Designing a minibinder for an anaerobic ribonucleotide reductase activating enzyme

How can a small helical protein grip a surface that mixes oily side chains, charged groups and exposed loop backbone? It must cover the oily parts while finding partners for any polar groups it shields from water. That is the problem posed by this site on the anaerobic ribonucleoside-triphosphate reductase activating enzyme from Desulfovibrionaceae.

Target sequence: MNSAWSYVRGFERVSLCDWPGCNTSVIFMGGCNMRCPTCHNYTIAWQPEQVPAISRQSILTYLKNRAKWIDGVVVTGGEATLVPQLETVLHDIKALGMRIKLDTNGMRPDVVESLMQQQLVDLFAVDVKGPWELYPRLTGGTHSPEEARTGLSRIFALAQTAPEAFLFRLTQIPVLTPDHIDTARQYLPQGFTLKLQDYVAPRRSHAETDSETRRMSGDVVTRPHSAGHTESAQSQRH

Starting binder, 73 residues: NRLIEKMIRILKDKGVNVEGEIRKELKKISLEEQVLYLIRVLRKYLSPEELKEIYREEIRKYFEEELDEIFDQ

In silico complex, binder last:
Amino acid sequence: MNSAWSYVRGFERVSLCDWPGCNTSVIFMGGCNMRCPTCHNYTIAWQPEQVPAISRQSILTYLKNRAKWIDGVVVTGGEATLVPQLETVLHDIKALGMRIKLDTNGMRPDVVESLMQQQLVDLFAVDVKGPWELYPRLTGGTHSPEEARTGLSRIFALAQTAPEAFLFRLTQIPVLTPDHIDTARQYLPQGFTLKLQDYVAPRRSHAETDSETRRMSGDVVTRPHSAGHTESAQSQRH
Amino acid sequence: NRLIEKMIRILKDKGVNVEGEIRKELKKISLEEQVLYLIRVLRKYLSPEELKEIYREEIRKYFEEELDEIFDQ
Repeated sequence: MNSAWSYVRGFERVSLCDWPGCNTSVIFMGGCNMRCPTCHNYTIAWQPEQVPAISRQSILTYLKNRAKWIDGVVVTGGEATLVPQLETVLHDIKALGMRIKLDTNGMRPDVVESLMQQQLVDLFAVDVKGPWELYPRLTGGTHSPEEARTGLSRIFALAQTAPEAFLFRLTQIPVLTPDHIDTARQYLPQGFTLKLQDYVAPRRSHAETDSETRRMSGDVVTRPHSAGHTESAQSQRH
Repeated sequence: NRLIEKMIRILKDKGVNVEGEIRKELKKISLEEQVLYLIRVLRKYLSPEELKEIYREEIRKYFEEELDEIFDQ
């Protein structure tokens, strides 16, 4: 991969649900550091090589030609903070006058801090998936309670320095009880609220049951739709 | 187009005068731009919930049907 743009595996031209009050385009980055059982973008997140990259020129041309009408870009997918040199993508978008909302699971706080210092992101939407002790289960075994607490505690500290640049959200997946949600709320710094999102079960295509057999041709292109179906769908991409 | 007609009807039902400047602007721009322009007008008069509903029912489908055209350029 010779550029950060080669990690882009999905593009939605218009969403009205991913950033309230804004007309946005949505960019989906391939790759994730989590294996959440409830991920709605699992092909892009776990198997990005099965989805064609979308060209820098196609996306920037669209955004430039629509700059009067598109207020911003949501960068999501798998976990965008994993993309080497992500800032080059963000810089290209900012150069068009677009605002940027970045979705993240919060496990790369050094990247979040760097992007804040560069003023490349207008809004970080950070997942708080549940109580720390549930993170191994919630992430498909990728993150311990200690890793989750350590990573998100740094994000919470960053948010206190720039409160307008952060929001925290939780998808109400079935394993979470009201007590679990109350516990997650208590993690947030004073002055922040946890935005609860409704759970939408991920669509598991034939790929989850016998997908390899169904895709023996290899010519099916999967293009993710915006989590503008619901806000909860986006929070499960990590 | 049917989506444009529906959006205009909604504005009329909210008491918006769609003659004059709105009509003039619509004639100057492409069909996709007309949709985007009308979304901004609707945002002034619809609640966020009302706008999300028309988006999910109508507007998203319009942009999904046009997705392949962006990659032919």

All structures and effects described here are computed, not measured. Each candidate is built from, and compared with, the current lead, which is the best design so far.

1. Q: Arg60, in the binder's fourth helix, rests against target His229. Is a gain, a loss or no change predicted from R60I? A: A large loss. The candidate has no reliable placement on the target. Short, branched isoleucine may lack the reach and polarity this position needs.

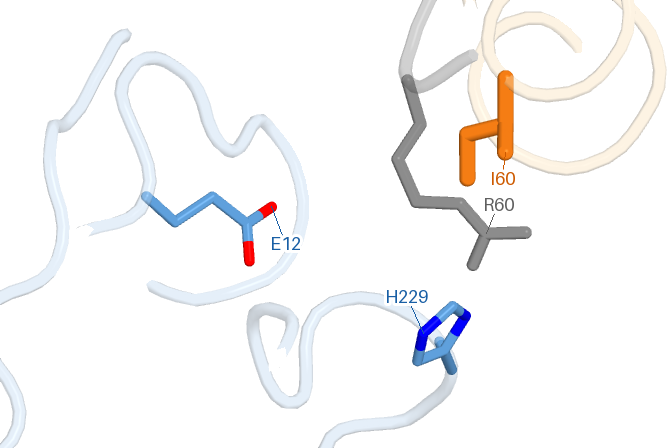
R60I laid onto the earlier pose near target Glu12 and His229, with the old side chain gray, the new one orange and target residues blue. Throughout, dashed lines are the polar contacts of just the one model drawn; some don't hold up in repeat predictions, and the text doesn't count them.

2. Q: Binder Glu32, in the third helix, forms salt bridges with target Arg13 and Arg66 and a hydrogen bond with target Tyr62. If the current lead acquires E32W, which way would predicted binding move? A: Sharply downward, and the pose becomes uncertain. A bulky, neutral ring is probably a poor substitute for a carboxylate between two positive charges.

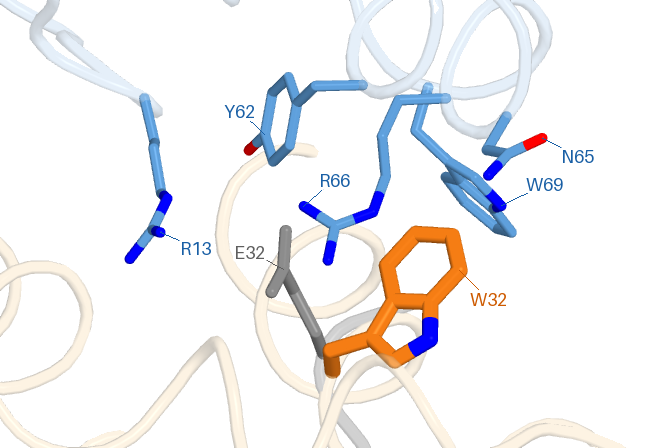
E32W with target Arg13, Tyr62, Arg66 and Trp69.

3. Q: Binder Glu33 hydrogen-bonds to and lies against target Trp69, binder Ile59 grazes target Leu16, and binder Phe71 touches target Ile54. Is the candidate with E33K, I59R and F71I a predicted improvement? A: No, it is a long step backward, with no dependable pose. Adding two positive side chains near a partly basic surface could be costly, but no single swap can be blamed.

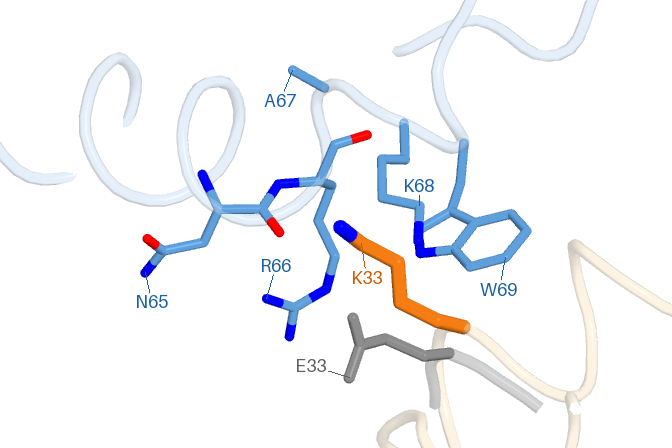
E33K laid onto the earlier pose beside target Arg66, Lys68 and Trp69.

4. Q: Glu25, in the binder's second helix, makes no lasting target contact. Does E25M bring a predicted gain, loss or no change? A: A large loss, leaving the binding arrangement unresolved. The contacts do not explain it, though the acid might support the binder's fold or charge balance.

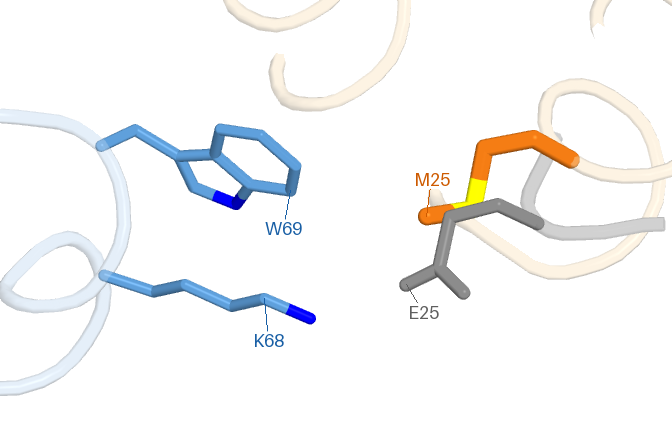
E25M with target Lys68 and Trp69.

5. Q: Phe71, in the binder's tail, leans on target Ile54. Where would F71W take predicted binding? A: Probably nowhere. The pose shifts, but tryptophan still meets target Ile54, suggesting that either aromatic ring serves. The current lead stays.

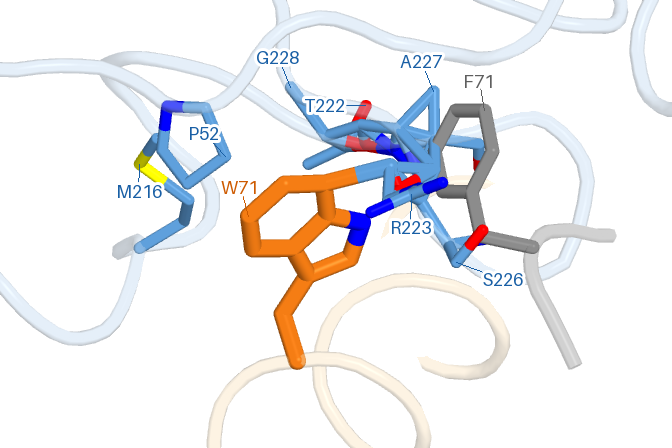
F71W, with the old binder laid onto the new pose, near target Pro52, Met216 and Arg223.

6. Q: Arg43, in the binder's third helix, lies against target Gly21 and hydrogen-bonds to target Asn23. Is R43A expected to improve on the current lead? A: No, it is a step backward, and the pose is in doubt. Alanine presumably cannot reach this loop, and its side chain offers no hydrogen bond.

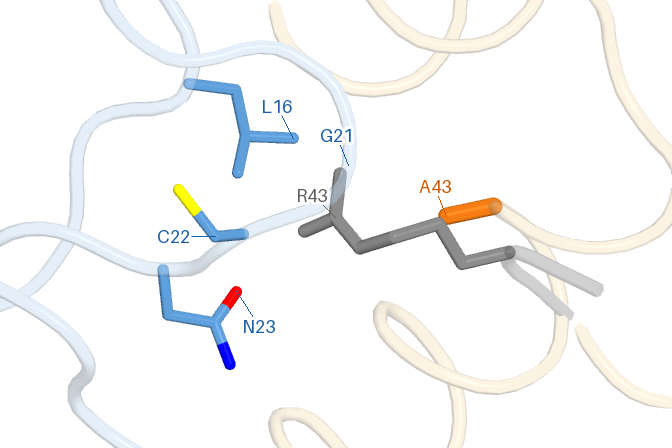
R43A with target Leu16, Gly21, Cys22 and Asn23.

7. Q: Glu66, in the binder's tail, sits against target Arg13. Gain, loss or no change in predicted binding from E66R? A: No real change. The new residue hydrogen-bonds to target Arg13 through backbone, which may be why reversing the charge matters so little.

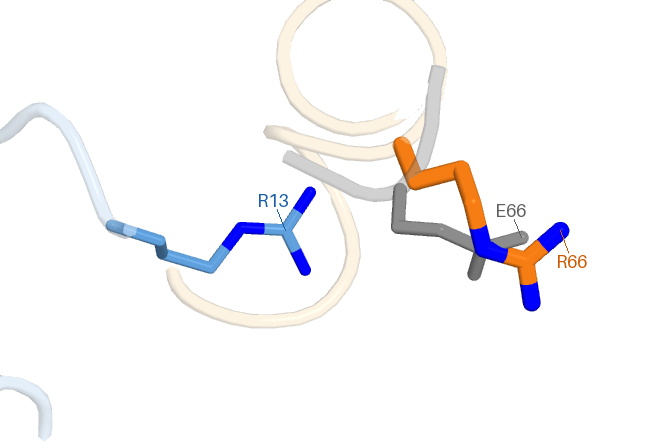
E66R with target Arg13.

8. Q: Tyr55, in the binder's fourth helix, hydrogen-bonds to target Glu12 and the backbone of target Val14, and covers target Ser15, Leu16 and Cys17. Binder Glu64 brushes target Arg13 and His229, while binder Glu25 has no steady partner. With E25R, Y55I and E64R together, which way would modelled binding move? A: Steeply downward, with no trustworthy pose. Losing tyrosine's ring and hydroxyl is a plausible cause, but two charges also flip, and removing binder Glu25 was already costly alone.

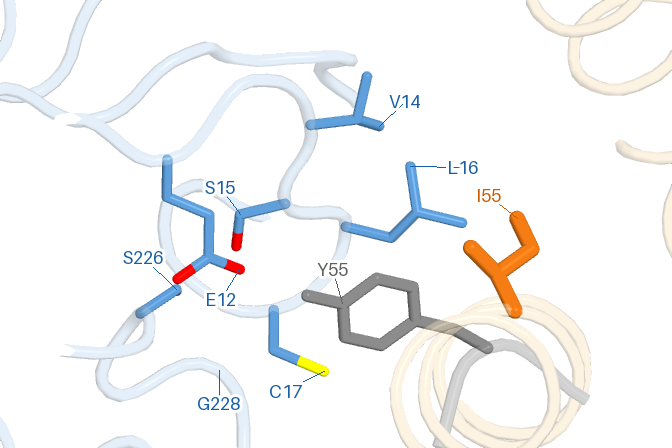
Y55I laid onto the earlier pose beside target Glu12, Val14, Ser15, Leu16 and Cys17.

9. Q: Binder Glu66 still rests on target Arg13. Is the E66D candidate a predicted improvement? A: No, it is on par. The shorter acid only skims target Arg13, while binder Glu32 gains packing against target Tyr62. Position 66 appears tolerant, and the starting design remains the current lead.

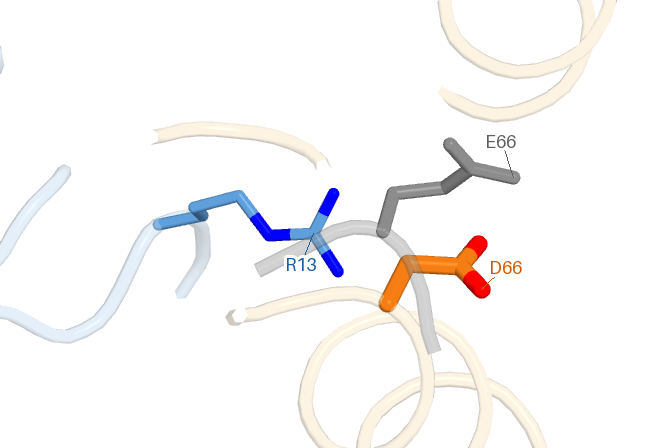
E66D with target Arg13.

10. Q: Pro48, early in the binder's fourth helix, has no persistent target contact. Is P48Q a predicted gain, loss or no change? A: A gain, and it becomes the current lead. Glutamine hydrogen-bonds to the backbone of target Leu16 and packs against target Pro20. The pose shifts, and binder Arg43 adds a hydrogen bond to the backbone of target Cys22. A flexible amide likely satisfies loop backbone that proline cannot.

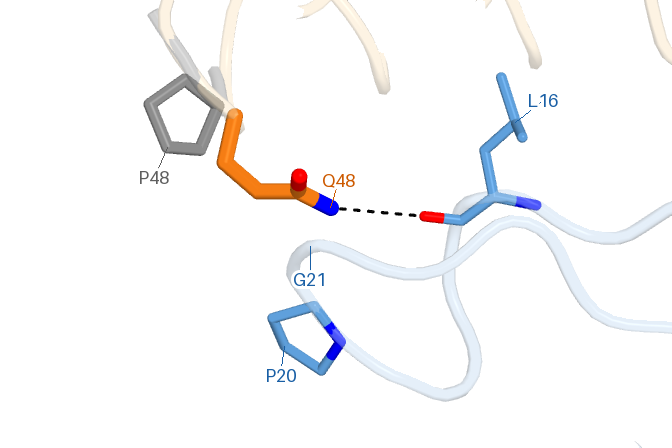
P48Q with target Leu16, Pro20 and Gly21.

11. Q: Binder Arg60 now both touches target His229 and hydrogen-bonds to its backbone. If the current lead takes on R60G, where is binding expected to go? A: Far downward, without a credible pose. Like isoleucine, glycine lacks arginine's long polar arm, and both tend to suit a helix less well, so contact and fold may each contribute.

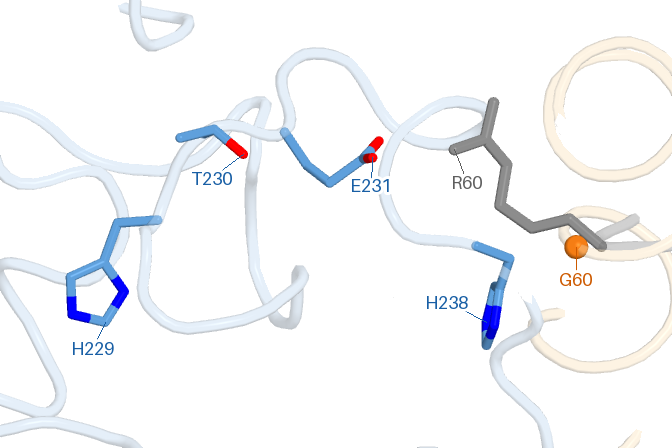
R60G with target His229, Thr230, Glu231 and His238.

12. Q: Val35, in the binder's third helix, has no regular contact with the target. Does V35I improve predicted binding? A: No, it comes out level and is not kept. Isoleucine also stays clear of the target, so its extra carbon probably matters little. Elsewhere, binder Tyr62 gains a backbone hydrogen bond to target Arg13.

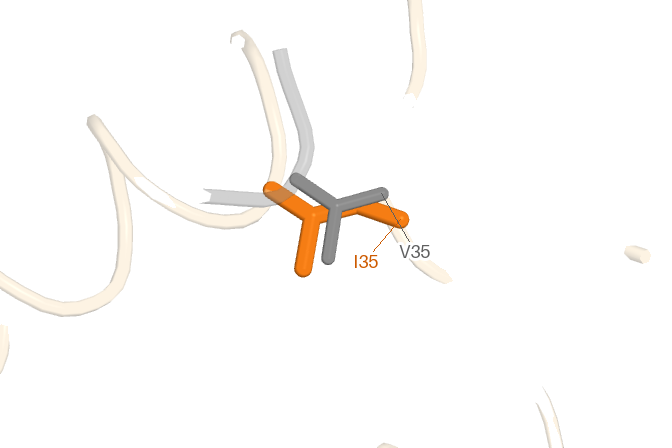
V35I, with no target residue close enough to be drawn.

13. Q: Binder Arg43 packs against target Gly21 and Cys22, hydrogen-bonding to the latter's backbone and to target Asn23. Gain, loss or no change expected from R43L? A: A loss. Leucine keeps only the contact with target Gly21. Binder Ile39 and Phe71 pick up target Asn23 and Phe11 respectively, but binder Glu33 lets go of target Trp69, and binder Leu36 of target Val14. Together with the alanine result, this suggests the loop needs hydrogen-bond donors as well as bulk.

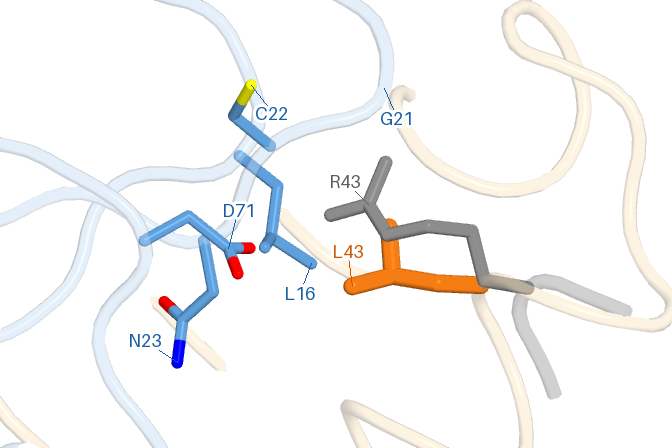
R43L with target Gly21, Cys22, Asn23 and Asp71.

14. Q: Lys52, in the binder's fourth helix, touches target Cys17 and His238 and hydrogen-bonds to the histidine's backbone. Which direction would predicted binding take with K52E? A: Upward, so the swap joins P48Q in the current lead. Glutamate retains only the contact with target Cys17. However, binder Gln48 adds a hydrogen bond to the backbone of target Gly21, and binder Glu66 forms a salt bridge with target Arg13. The benefit may be indirect, through better seating or charge balance.

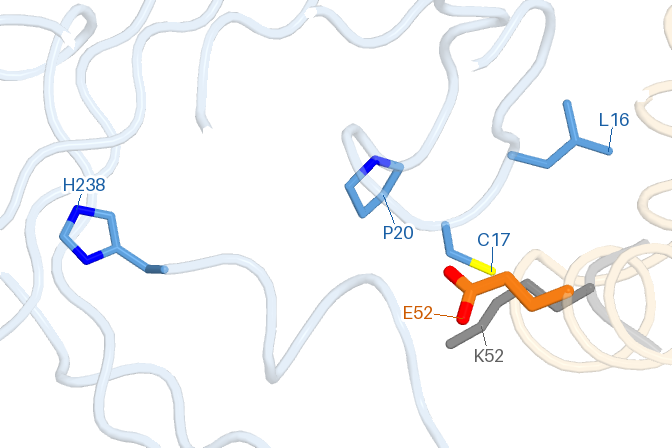
K52E with target Leu16, Cys17, Pro20 and His238.

15. Q: Binder Leu36, in the third helix, packs against target Val14 and Trp69. Binder Leu51, in the fourth, meets target Leu16, and binder Leu67, in the tail, touches target Phe11 and Arg13. Is the candidate with L36F, L51I and L67P a predicted improvement? A: Yes, and all three are kept. Phenylalanine spans target Val14, Arg66, Trp69 and Ile70, isoleucine stays on target Leu16, and proline makes no steady contact. As the pose shifts, binder Tyr55 regains its hydrogen bond to target Glu12, binder Ile59 settles on target Leu16, and binder Ile70 reaches target Ser58. Binder Glu32 loses its bonds to target Arg13 and Tyr62, and binder Phe63 stops packing on target Arg13. The larger ring may fill its patch better, but no swap earns the credit alone.

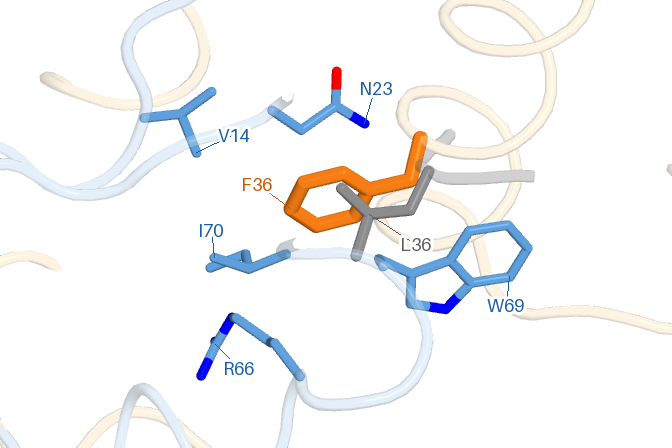
L36F with target Val14, Arg66, Trp69 and Ile70.

The best design overall carries L36F, P48Q, L51I, K52E and L67P. It has a confidently modelled interface and is predicted to bind far better than the starting design.

Final sequence: NRLIEKMIRILKDKGVNVEGEIRKELKKISLEEQVFYLIRVLRKYLSQEEIEEIYREEIRKYFEEEPDEIFDQ

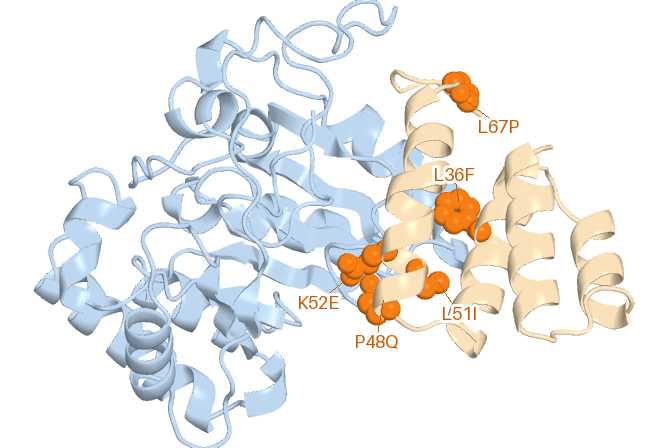
The whole final complex, with the target pale blue, the binder pale orange and side chains that differ from the start as orange spheres.

What does this target want from a binder? The predictions favor nonpolar cover for two neighboring patches. Binder Phe36 and Tyr37 lie against target Trp69, while binder Ile39, Ile51, Tyr55 and Ile59 surround target Leu16, and binder Phe63 helps cover target Val14.

Around these patches, they favor polar side chains with enough reach. Binder Arg43 and Gln48 hydrogen-bond to the target loop from Leu16 to Asn23, and binder Glu52 is preferred over lysine beside target Cys17. Binder Glu32 pairs with target Arg66, binder Arg40 with target Asp71, and binder Glu33 and Tyr55 hydrogen-bond to target Trp69 and Glu12 respectively.

The predictions argue against nonpolar replacements for binder Glu32 or Arg43. They also favor keeping binder Glu25 and Arg60, although neither makes a steady contact in the final complex. Binder positions 35, 66 and 71 tolerate the single swaps tried, with no predicted benefit.